# Tuning a nanobody against ATG12

The target is the ubiquitin-like protein ATG12.

Target sequence: MSLSTEHNSATNSEQENQPDKVILLLKAAGNAPVMKKMKWSVSRKQKIHWVVDFIRKYISCAPSESLFLYVNQCFAPAMDAEIGSLYDCFSVEGKLILHYCKTQAWG

Starting nanobody, numbered sequentially rather than by an antibody scheme: EVQLVESGGGLVQPGRSLTLSCAASGSISDDDIMGWYRQAPGKQRELVAAIMEDASGGADSVKGRFTISRDNAKNSIYLQMNSLRPEDTALYYCARDPSYRPEIKYWGQGTQVTVSS

Computed backbone of the complex, before any changes:
């Protein structure tokens, strides 16, 4: 539903310090449906192919439809790449931004 | 047919914590997208948090304060609500297939959370 940039610095360490999870920001590109919930906490160990399957389920992609995923609209990560590695290298403000679209040609 | 029953709501003071539970009567798969929604008086129902497999997410309005989790052994999902604020006052619902699917048919009856001094 809504997006927020709210900051809470006076938190306890029970859930905020989960180094085995990272925040993904999943943005639609081209004609792909926009998710109502775009920020997701996902295990560092998950692979890009898992993220593709997750998005396909959330937006109800037909099995025959293609879905393409890009890091910051810059490059397509390998399907077996770990999310944690991509996060460590390419995160911005604590989020790994991934764009998804149904066509490989952007625009 | 899956039935969802929410519990754990109540009256709490601002800044306190509360845990909501949602028990399912039928099997819920790891592949099911489960969510917590809330509806304040005069407002539309909004997604608060969602979970599928080990991925979870919360709405920006509750970022960092609410955590969704799942216990497959108890066939239940939970919403841990910390640092509660008066604007969190709402009827909270558990549902399968968070809001993007128009054919959501599995809703709980809701549990009321009231945050007031």
């Amino acid at each position: 539903m809504s997006l927020s940039t709210e900051h809470n610095s006076a938190t306890n360490s029970e859930q905020e310090n989960q180094p085995d999870k990272v925040i993904l920001l999943l943005k639609a590109a081209g004609n792909a449906p926009v998710m109502k919930k775009m920020k997701w906490s996902v295990s560092r160990k998950q692979k890009i192919h898992w993220v593709v399957d997750f998005i396909r389920k959330y937006i109800s992609c037909a099995p025959s439809e293609s879905l393409f995923l890009y890091v910051n609209q810059c490059f397509a990560p390998a399907m077996d790449a770990e999310i944690g590695s991509l996060y460590d290298c390419f995160s911005v403000e604590g989020k790994l931004i991934l764009h998804y679209c149904k066509t490989q040609a952007w625009g | 047919e899956v039935q969802l029953v929410e519990s754990g709501g109540g009256l709490v003071q601002p800044g306190r914590s509360l845990t909501l539970s949602c028990a399912a009567s039928g099997s819920i798969s790891d592949d099911d997208i489960m969510g917590w929604y809330r509806q304040a008086p005069g407002k539309q129902r909004e997604l608060v948090a969602a979970i599928m497999e080990d991925a979870s997410g919360g709405a920006d309005s509750v970022k960092g304060r609410f955590t969704i989790s799942r216990d497959n052994a108890k066939n239940s999902i939970y919403l841990q609500m910390n640092s509660l604020r008066p604007e969190d006052t709402a009827l909270y619902y558990c549902a399968r297939d968070p809001s993007y699917r128009p054919e959501i048919k599995y809703w709980g009856q809701g549990t009321q959370v009231t945050v007031s001094s």

All structures here are computed, and every effect on binding is a prediction that has not been measured in an experiment.

## Round 1: S56T and K105R

Together, the binder mutations S56T and K105R are predicted to diminish binding. In the starting design, CDR2 residue S56 forms a backbone-to-backbone hydrogen bond with target S41, while K105 in CDR3 has no stable contact. The variant cannot be placed reliably on the target, so the cause is unclear. The starting design remains the running best.

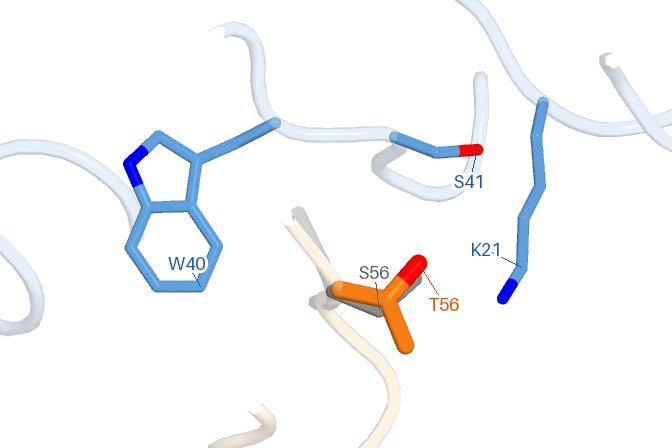
Binder S56T beside target K21, W40 and S41, with the old side chain in gray, the new one in orange and target residues in blue. Throughout, dashed lines are the polar contacts of just the one model drawn; the text counts only contacts that most of the models share.

## Round 2: M52D and R101Q

Pairing M52D with R101Q is predicted to be very harmful, and both are dropped. Binder M52, in CDR2, rests against target F54 and K57, whereas R101 in CDR3 has no consistent partner. No dependable binding mode emerges. A short, charged aspartate is probably a poor substitute for methionine beside an aromatic ring.

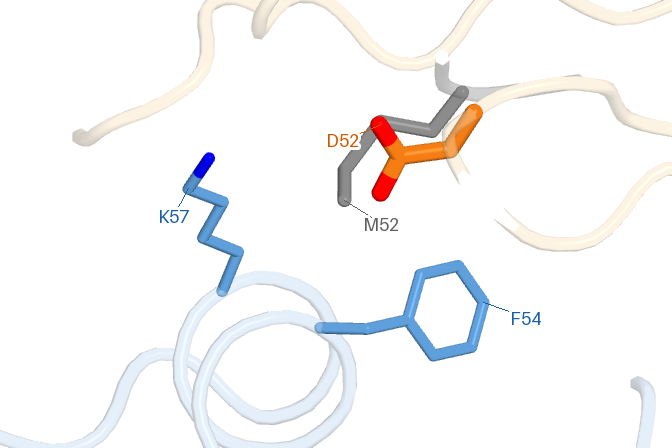
M52D near target F54 and K57, with the variant overlaid on the earlier pose.

## Round 3: G57E and Y100N

G57E with Y100N is predicted to diminish binding sharply, leaving the running best unchanged. Binder G57, in CDR2, only grazes target K39 and W40, and Y100 in CDR3 makes no lasting contact. The variant's placement is uncertain. Glycine may be useful here for its small size or backbone freedom, though the pair cannot establish that.

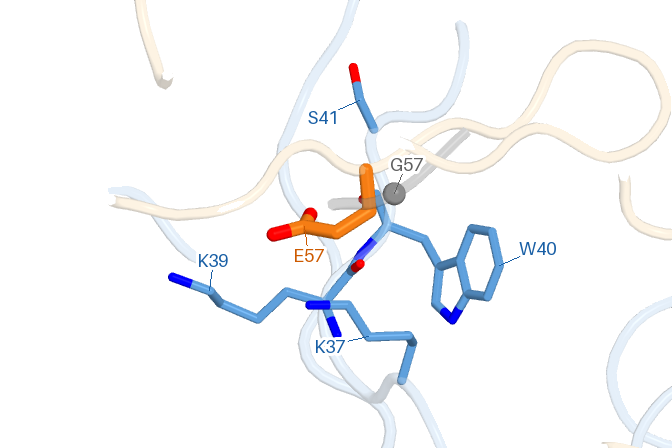
G57E beside target K37, K39, W40 and S41.

## Round 4: M52E

On its own, M52E is predicted to be severely damaging and is rejected. Methionine lies against target F54 and K57, but with glutamate the complex has no well-defined arrangement. An acid might seem a good partner for that lysine, yet the result suggests that nonpolar contact with the ring and the lysine's hydrocarbon stem matters more.

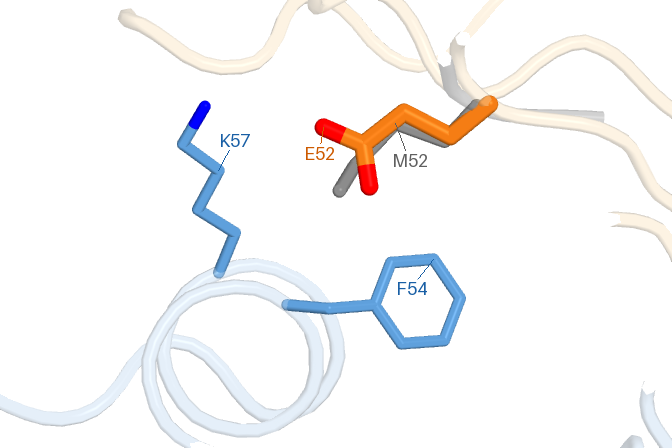
M52E next to target F54 and K57.

## Round 5: I33V and G57V

The combination of I33V and G57V is predicted to be harmful, so neither stays. Binder I33, in CDR1, touches target K57 and Y58, and binder G57 skims target K39 and W40. The new contacts cannot be read with confidence. Valine removes a carbon at one site and adds bulk at the other, and either could spoil the fit.

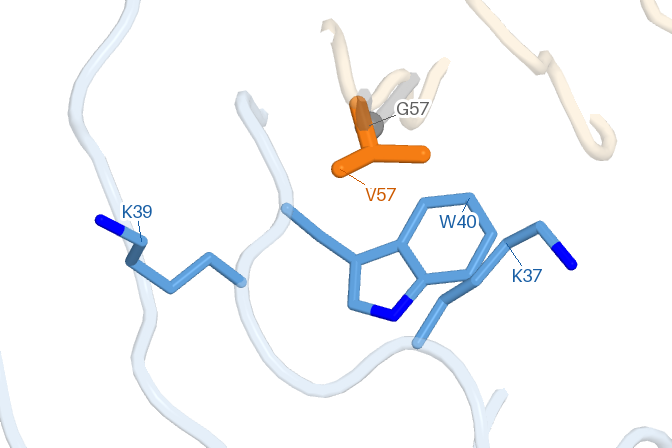
G57V near target K37, K39 and W40.

## Round 6: S56P

S56P is predicted to diminish binding greatly and is discarded. Binder S56 pairs its backbone with target S41, whereas the proline variant finds no convincing position. Proline lacks an amide hydrogen and restricts backbone angles, so it plausibly disrupts this pairing with the target's strand.

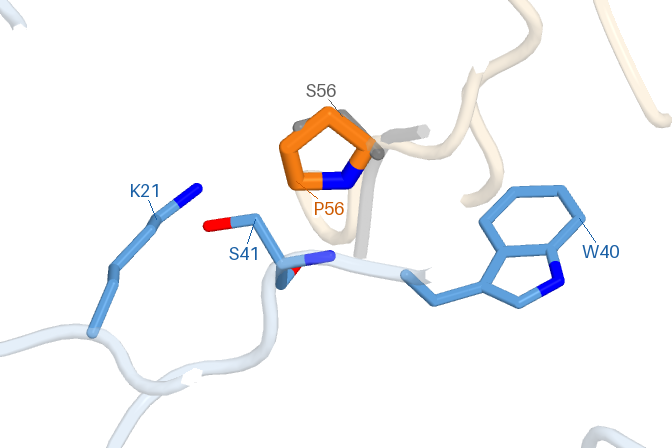
S56P superimposed on the earlier pose, with target K21, W40 and S41.

## Round 7: M52N and Y100M

Introducing M52N and Y100M is predicted to be highly damaging, and the starting design stays. Binder Y100 has no stable contact to lose, but binder M52 covers target F54 and K57. The modeled complex is too uncertain to inspect. Asparagine is neutral, which hints that a short polar side chain is unsuitable at 52 even without a charge.

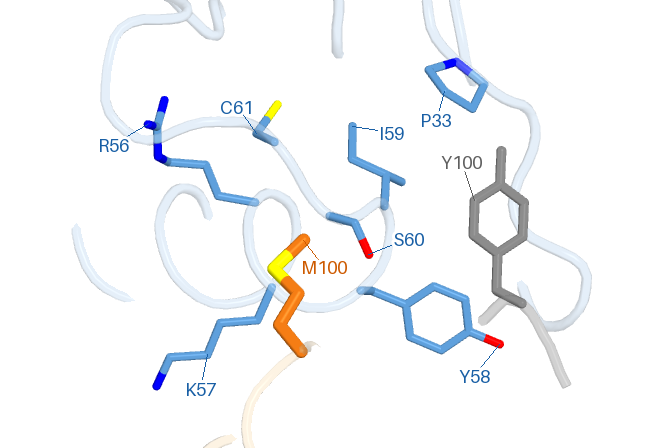
Y100M overlaid on the earlier pose, near target P33 and the stretch from R56 to C61.

## Round 8: I33L and P98V

I33L and P98V together are predicted to boost binding strongly, and this variant becomes the running best. Binder I33 touched target K57 and Y58, while L33 meets the aromatic pair F54 and Y58. In CDR3, V98 reaches target Y58, where proline had no steady partner.

Backbone hydrogen bonds also form from binder G58 to target K39 and from binder Y100 to target Y58, and binder M52 reaches target D53. Leucine may fit the aromatic patch better, and removing proline may let CDR3 settle, but their contributions cannot be separated.

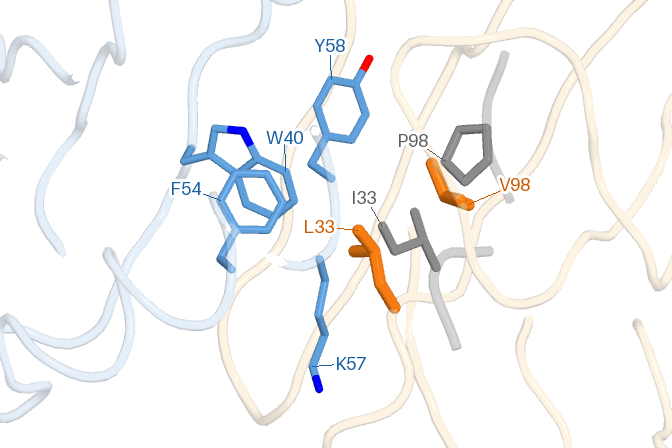
I33L and P98V with target W40, F54, K57 and Y58.

## Round 9: M52Q and G57S

M52Q plus G57S is predicted to be very harmful and is not kept. Binder M52 spans target W50, D53, F54 and K57, of which glutamine retains only F54. Binder S57 gains contact with target K37 and W40 and a hydrogen bond to the K39 backbone. However, the nanobody shifts, and its L33 leaves target F54. The new contacts apparently cannot repay the lost hydrophobic packing.

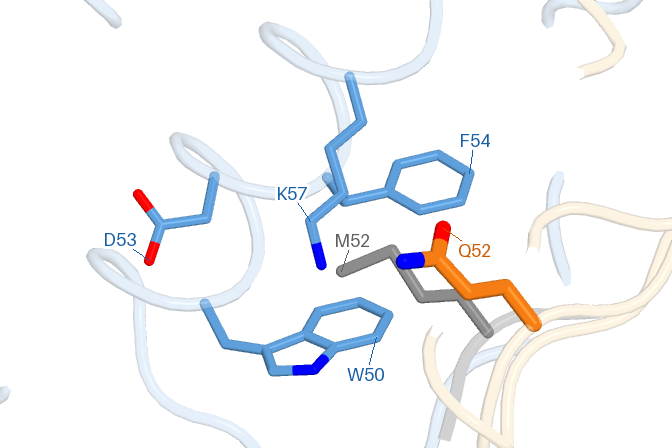
M52Q among target W50, D53, F54 and K57.

## Round 10: D30S

D30S is predicted to be harmless, with binding about unchanged, and is not carried forward. Neither side chain at this CDR1 position engages the target. Elsewhere, binder D31 gains a salt bridge to target K57 while binder D54 loses its hydrogen bond to target Q46, changes that may offset each other.

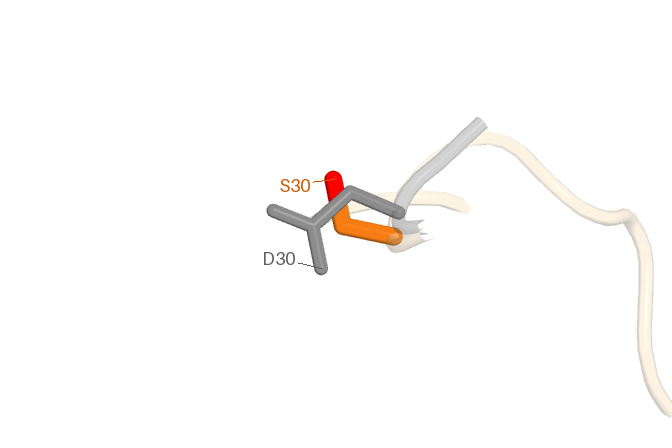
D30S, with no target residue near enough to be drawn.

## Round 11: S56T and Y100G

Combining S56T with Y100G is predicted to diminish binding, so the round 8 design stays. Binder T56 preserves the backbone bond to target S41. Binder Y100, however, now lies against target P33, Y58 and I59 and bonds to the Y58 backbone, and glycine gives all of this up. Binder V98 also loses target Y58, making CDR3 the likelier source of the decline.

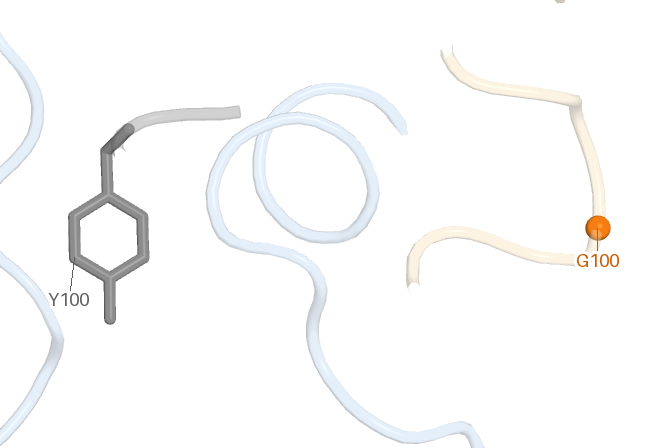
Y100G with the old binder overlaid on the new pose and no target residue within drawing range.

## Round 12: S56T and D97T

S56T with D97T is predicted to be advantageous, and both enter the running best. Binder T56 again holds the backbone bond to target S41. In CDR3, D97 had no regular partner, whereas T97 leans on target K57.

Binder L33 also reaches target K57, and framework residue L47 meets target W40 and Y58. The hydrogen bonds to target Q46 and K39 disappear, as does the contact of binder M52 with target D53. Added packing may outweigh these losses, though neither mutation is tested alone.

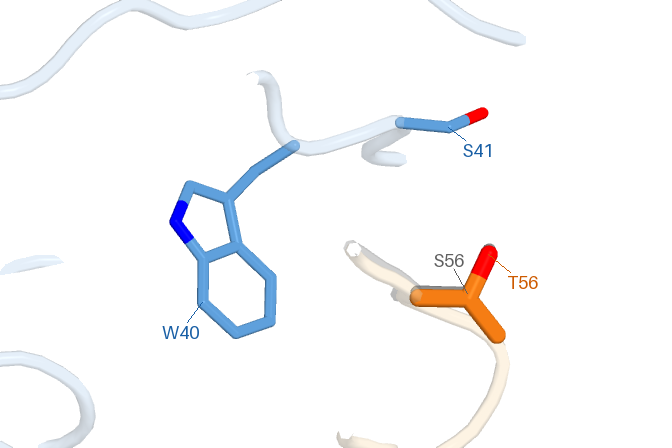
S56T beside target W40 and S41.

## Round 13: A55G and T56E

A55G and T56E are predicted to be tolerated, with no clear gain, and the running best is unchanged. Binder A55 nestles against target V42 and W50, which glycine only brushes. Binder E56 keeps the main-chain bond to target S41. New hydrogen bonds from binder M52 to target W50 and from binder D54 to target S43 may compensate for the lighter packing.

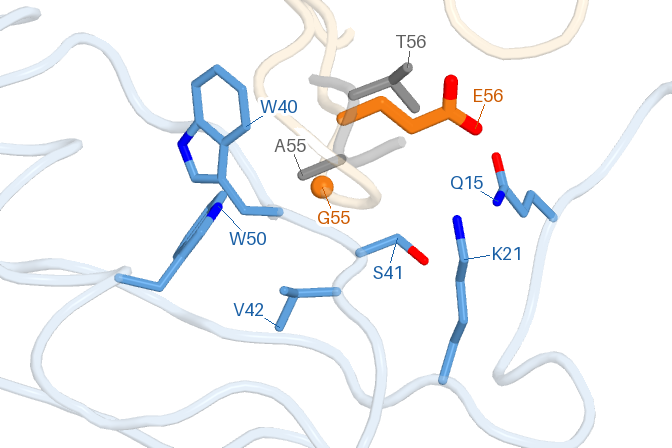
T56E and A55G with target K21, W40, S41, V42 and W50.

## Round 14: A50F and S99G

The pair A50F and S99G is predicted to be severely damaging and is set aside. Binder A50, in CDR2, sits against target W40, and S99 in CDR3 hydrogen-bonds to target K57. The variant yields no trustworthy complex. Phenylalanine may be too large for alanine's space, while glycine removes a hydroxyl and could loosen the loop.

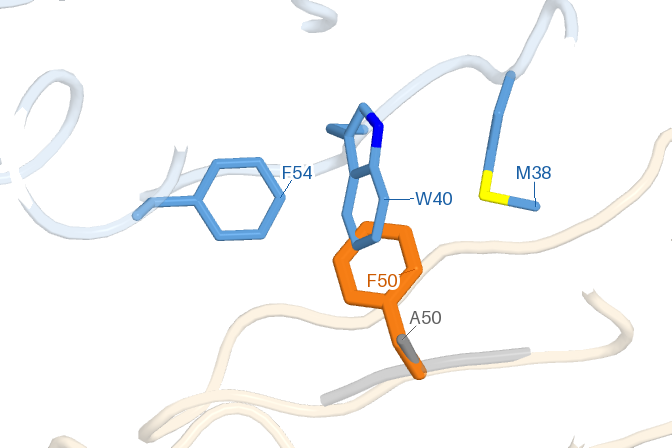
A50F placed onto the earlier pose, near target M38, W40 and F54.

## Round 15: E53S

The single mutation E53S is predicted to be helpful and joins the running best. In CDR2, glutamate hydrogen-bonded to target Q46 and W50. Serine gives up Q46 but still bonds to and rests against W50, while binder M52 regains target D53. A small, neutral side chain may sit more comfortably near that acidic target residue.

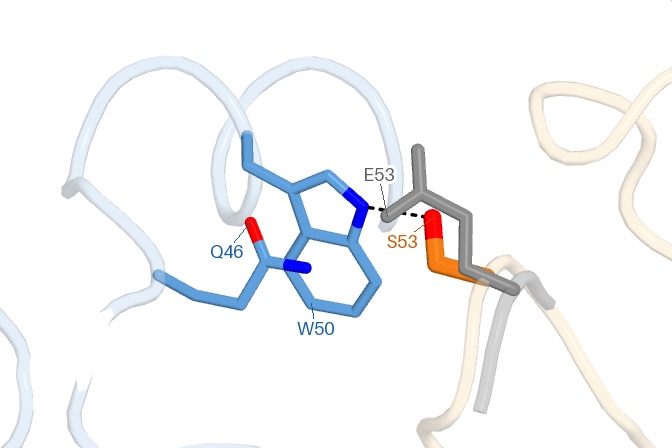
E53S with target Q46 and W50.

## Round 16: A50D and G57V

A50D with G57V is predicted to diminish binding steeply, and neither is retained. Binder D50 still touches target W40, and binder V57 presses on target K37 and W40, where glycine made only glancing contact. The nanobody moves, and its L33 loses target F54 and K57. Charge against the tryptophan, bulk at binder position 57 or both could be responsible.

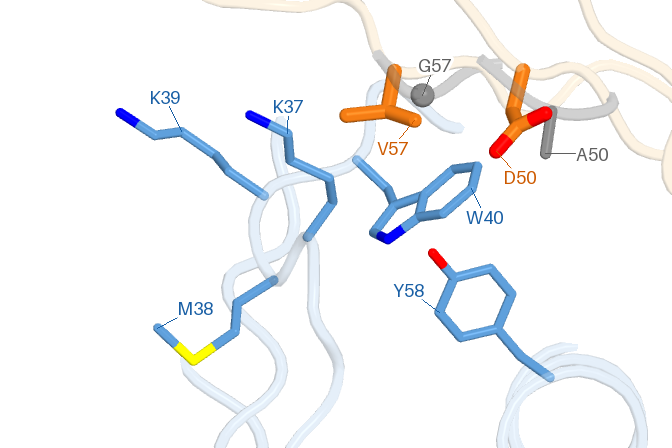
G57V and A50D with target K37, M38, K39, W40 and Y58.

## Round 17: S99Y and E103Y

Together, S99Y and E103Y are predicted to be very harmful and are dropped. Binder Y99 replaces a hydrogen bond to target K57 with a faint touch. Binder position 103 moves from target A62 to R56 and K57, while binder P102 loses those same residues. The large rings seem to displace useful CDR3 contacts.

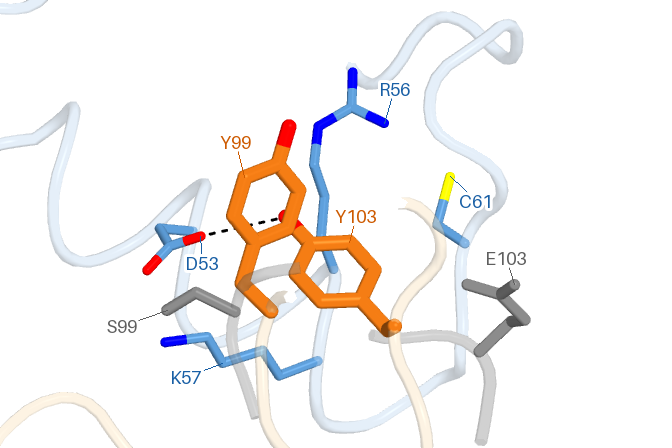
E103Y and S99Y near target D53, R56, K57 and C61, with the old binder overlaid on the new pose.

## Round 18: S53G

S53G is predicted to be damaging, so serine stays. Glycine loses both the hydrogen bond and the packing with target W50. The binder shifts, and although its V98 regains target Y58, its L47 leaves target W40. Serine's advantage therefore seems to involve holding W50 as well as being small.

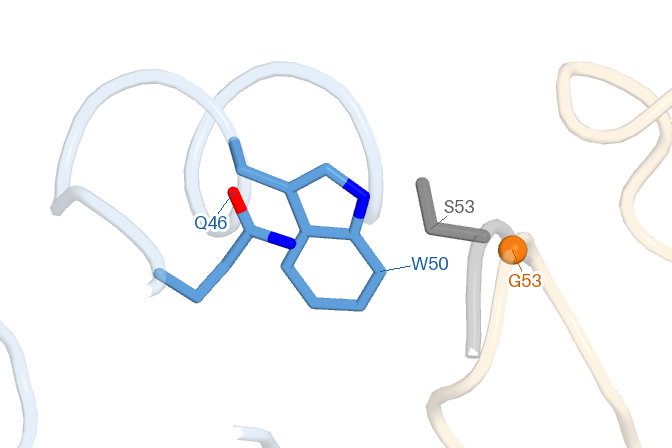
S53G near target Q46 and W50.

## Round 19: T56I

T56I is predicted to diminish binding and is not adopted. The backbone bond to target S41 persists, and binder L47 even gains contact with target Y58. The contacts do not explain this result.

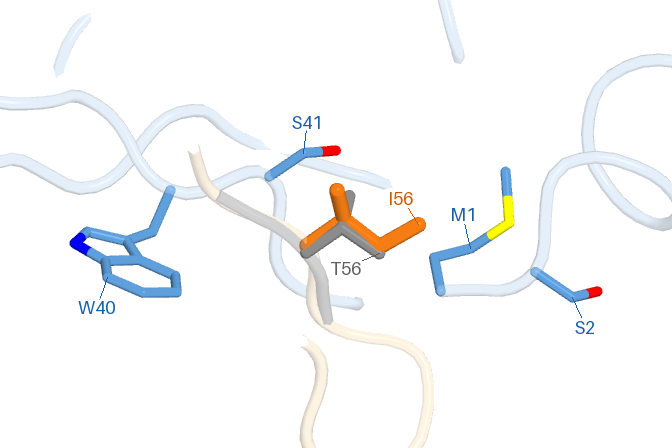
T56I with target M1, S2, W40 and S41.

## The resulting design

The overall best is the round 15 design, which carries I33L, E53S, S56T, D97T and P98V. Together these mutations are predicted to boost binding greatly over the start, and the interface is modeled with confidence.

Final sequence: EVQLVESGGGLVQPGRSLTLSCAASGSISDDDLMGWYRQAPGKQRELVAAIMSDATGGADSVKGRFTISRDNAKNSIYLQMNSLRPEDTALYYCARTVSYRPEIKYWGQGTQVTVSS

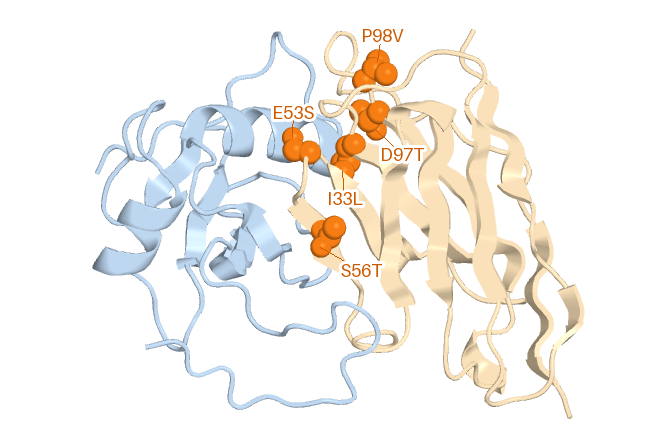
The whole final complex, with the target in pale blue, the binder in pale orange and side chains that differ from the start as orange spheres.

## What ATG12 wants from a binder

The predictions favor nonpolar coverage of the target's helical residues W50, F54, K57 and Y58. Binder M52 is central, with L33 alongside it. A small hydrogen-bonding serine at binder position 53 suits target W50 better than glutamate or glycine.

Along the target's strand, the favored design sets binder L47 and A50 against target W40 and pairs the backbone of binder position 56 with target S41. Serine, threonine and glutamate all appear workable at 56, whereas isoleucine and especially proline are disfavored.

In CDR3, binder T97, S99 and P102 gather around target K57. The predictions also favor designs with binder V98 and Y100, although neither is tested alone or makes a steady contact in the final model.

The predictions argue most clearly against glutamate at binder position 52 and proline at 56. On the weaker evidence of paired mutations, they also discourage other polar replacements at 52, bulk or charge at 50, replacing glycine at 57, and tyrosines at 99 and 103.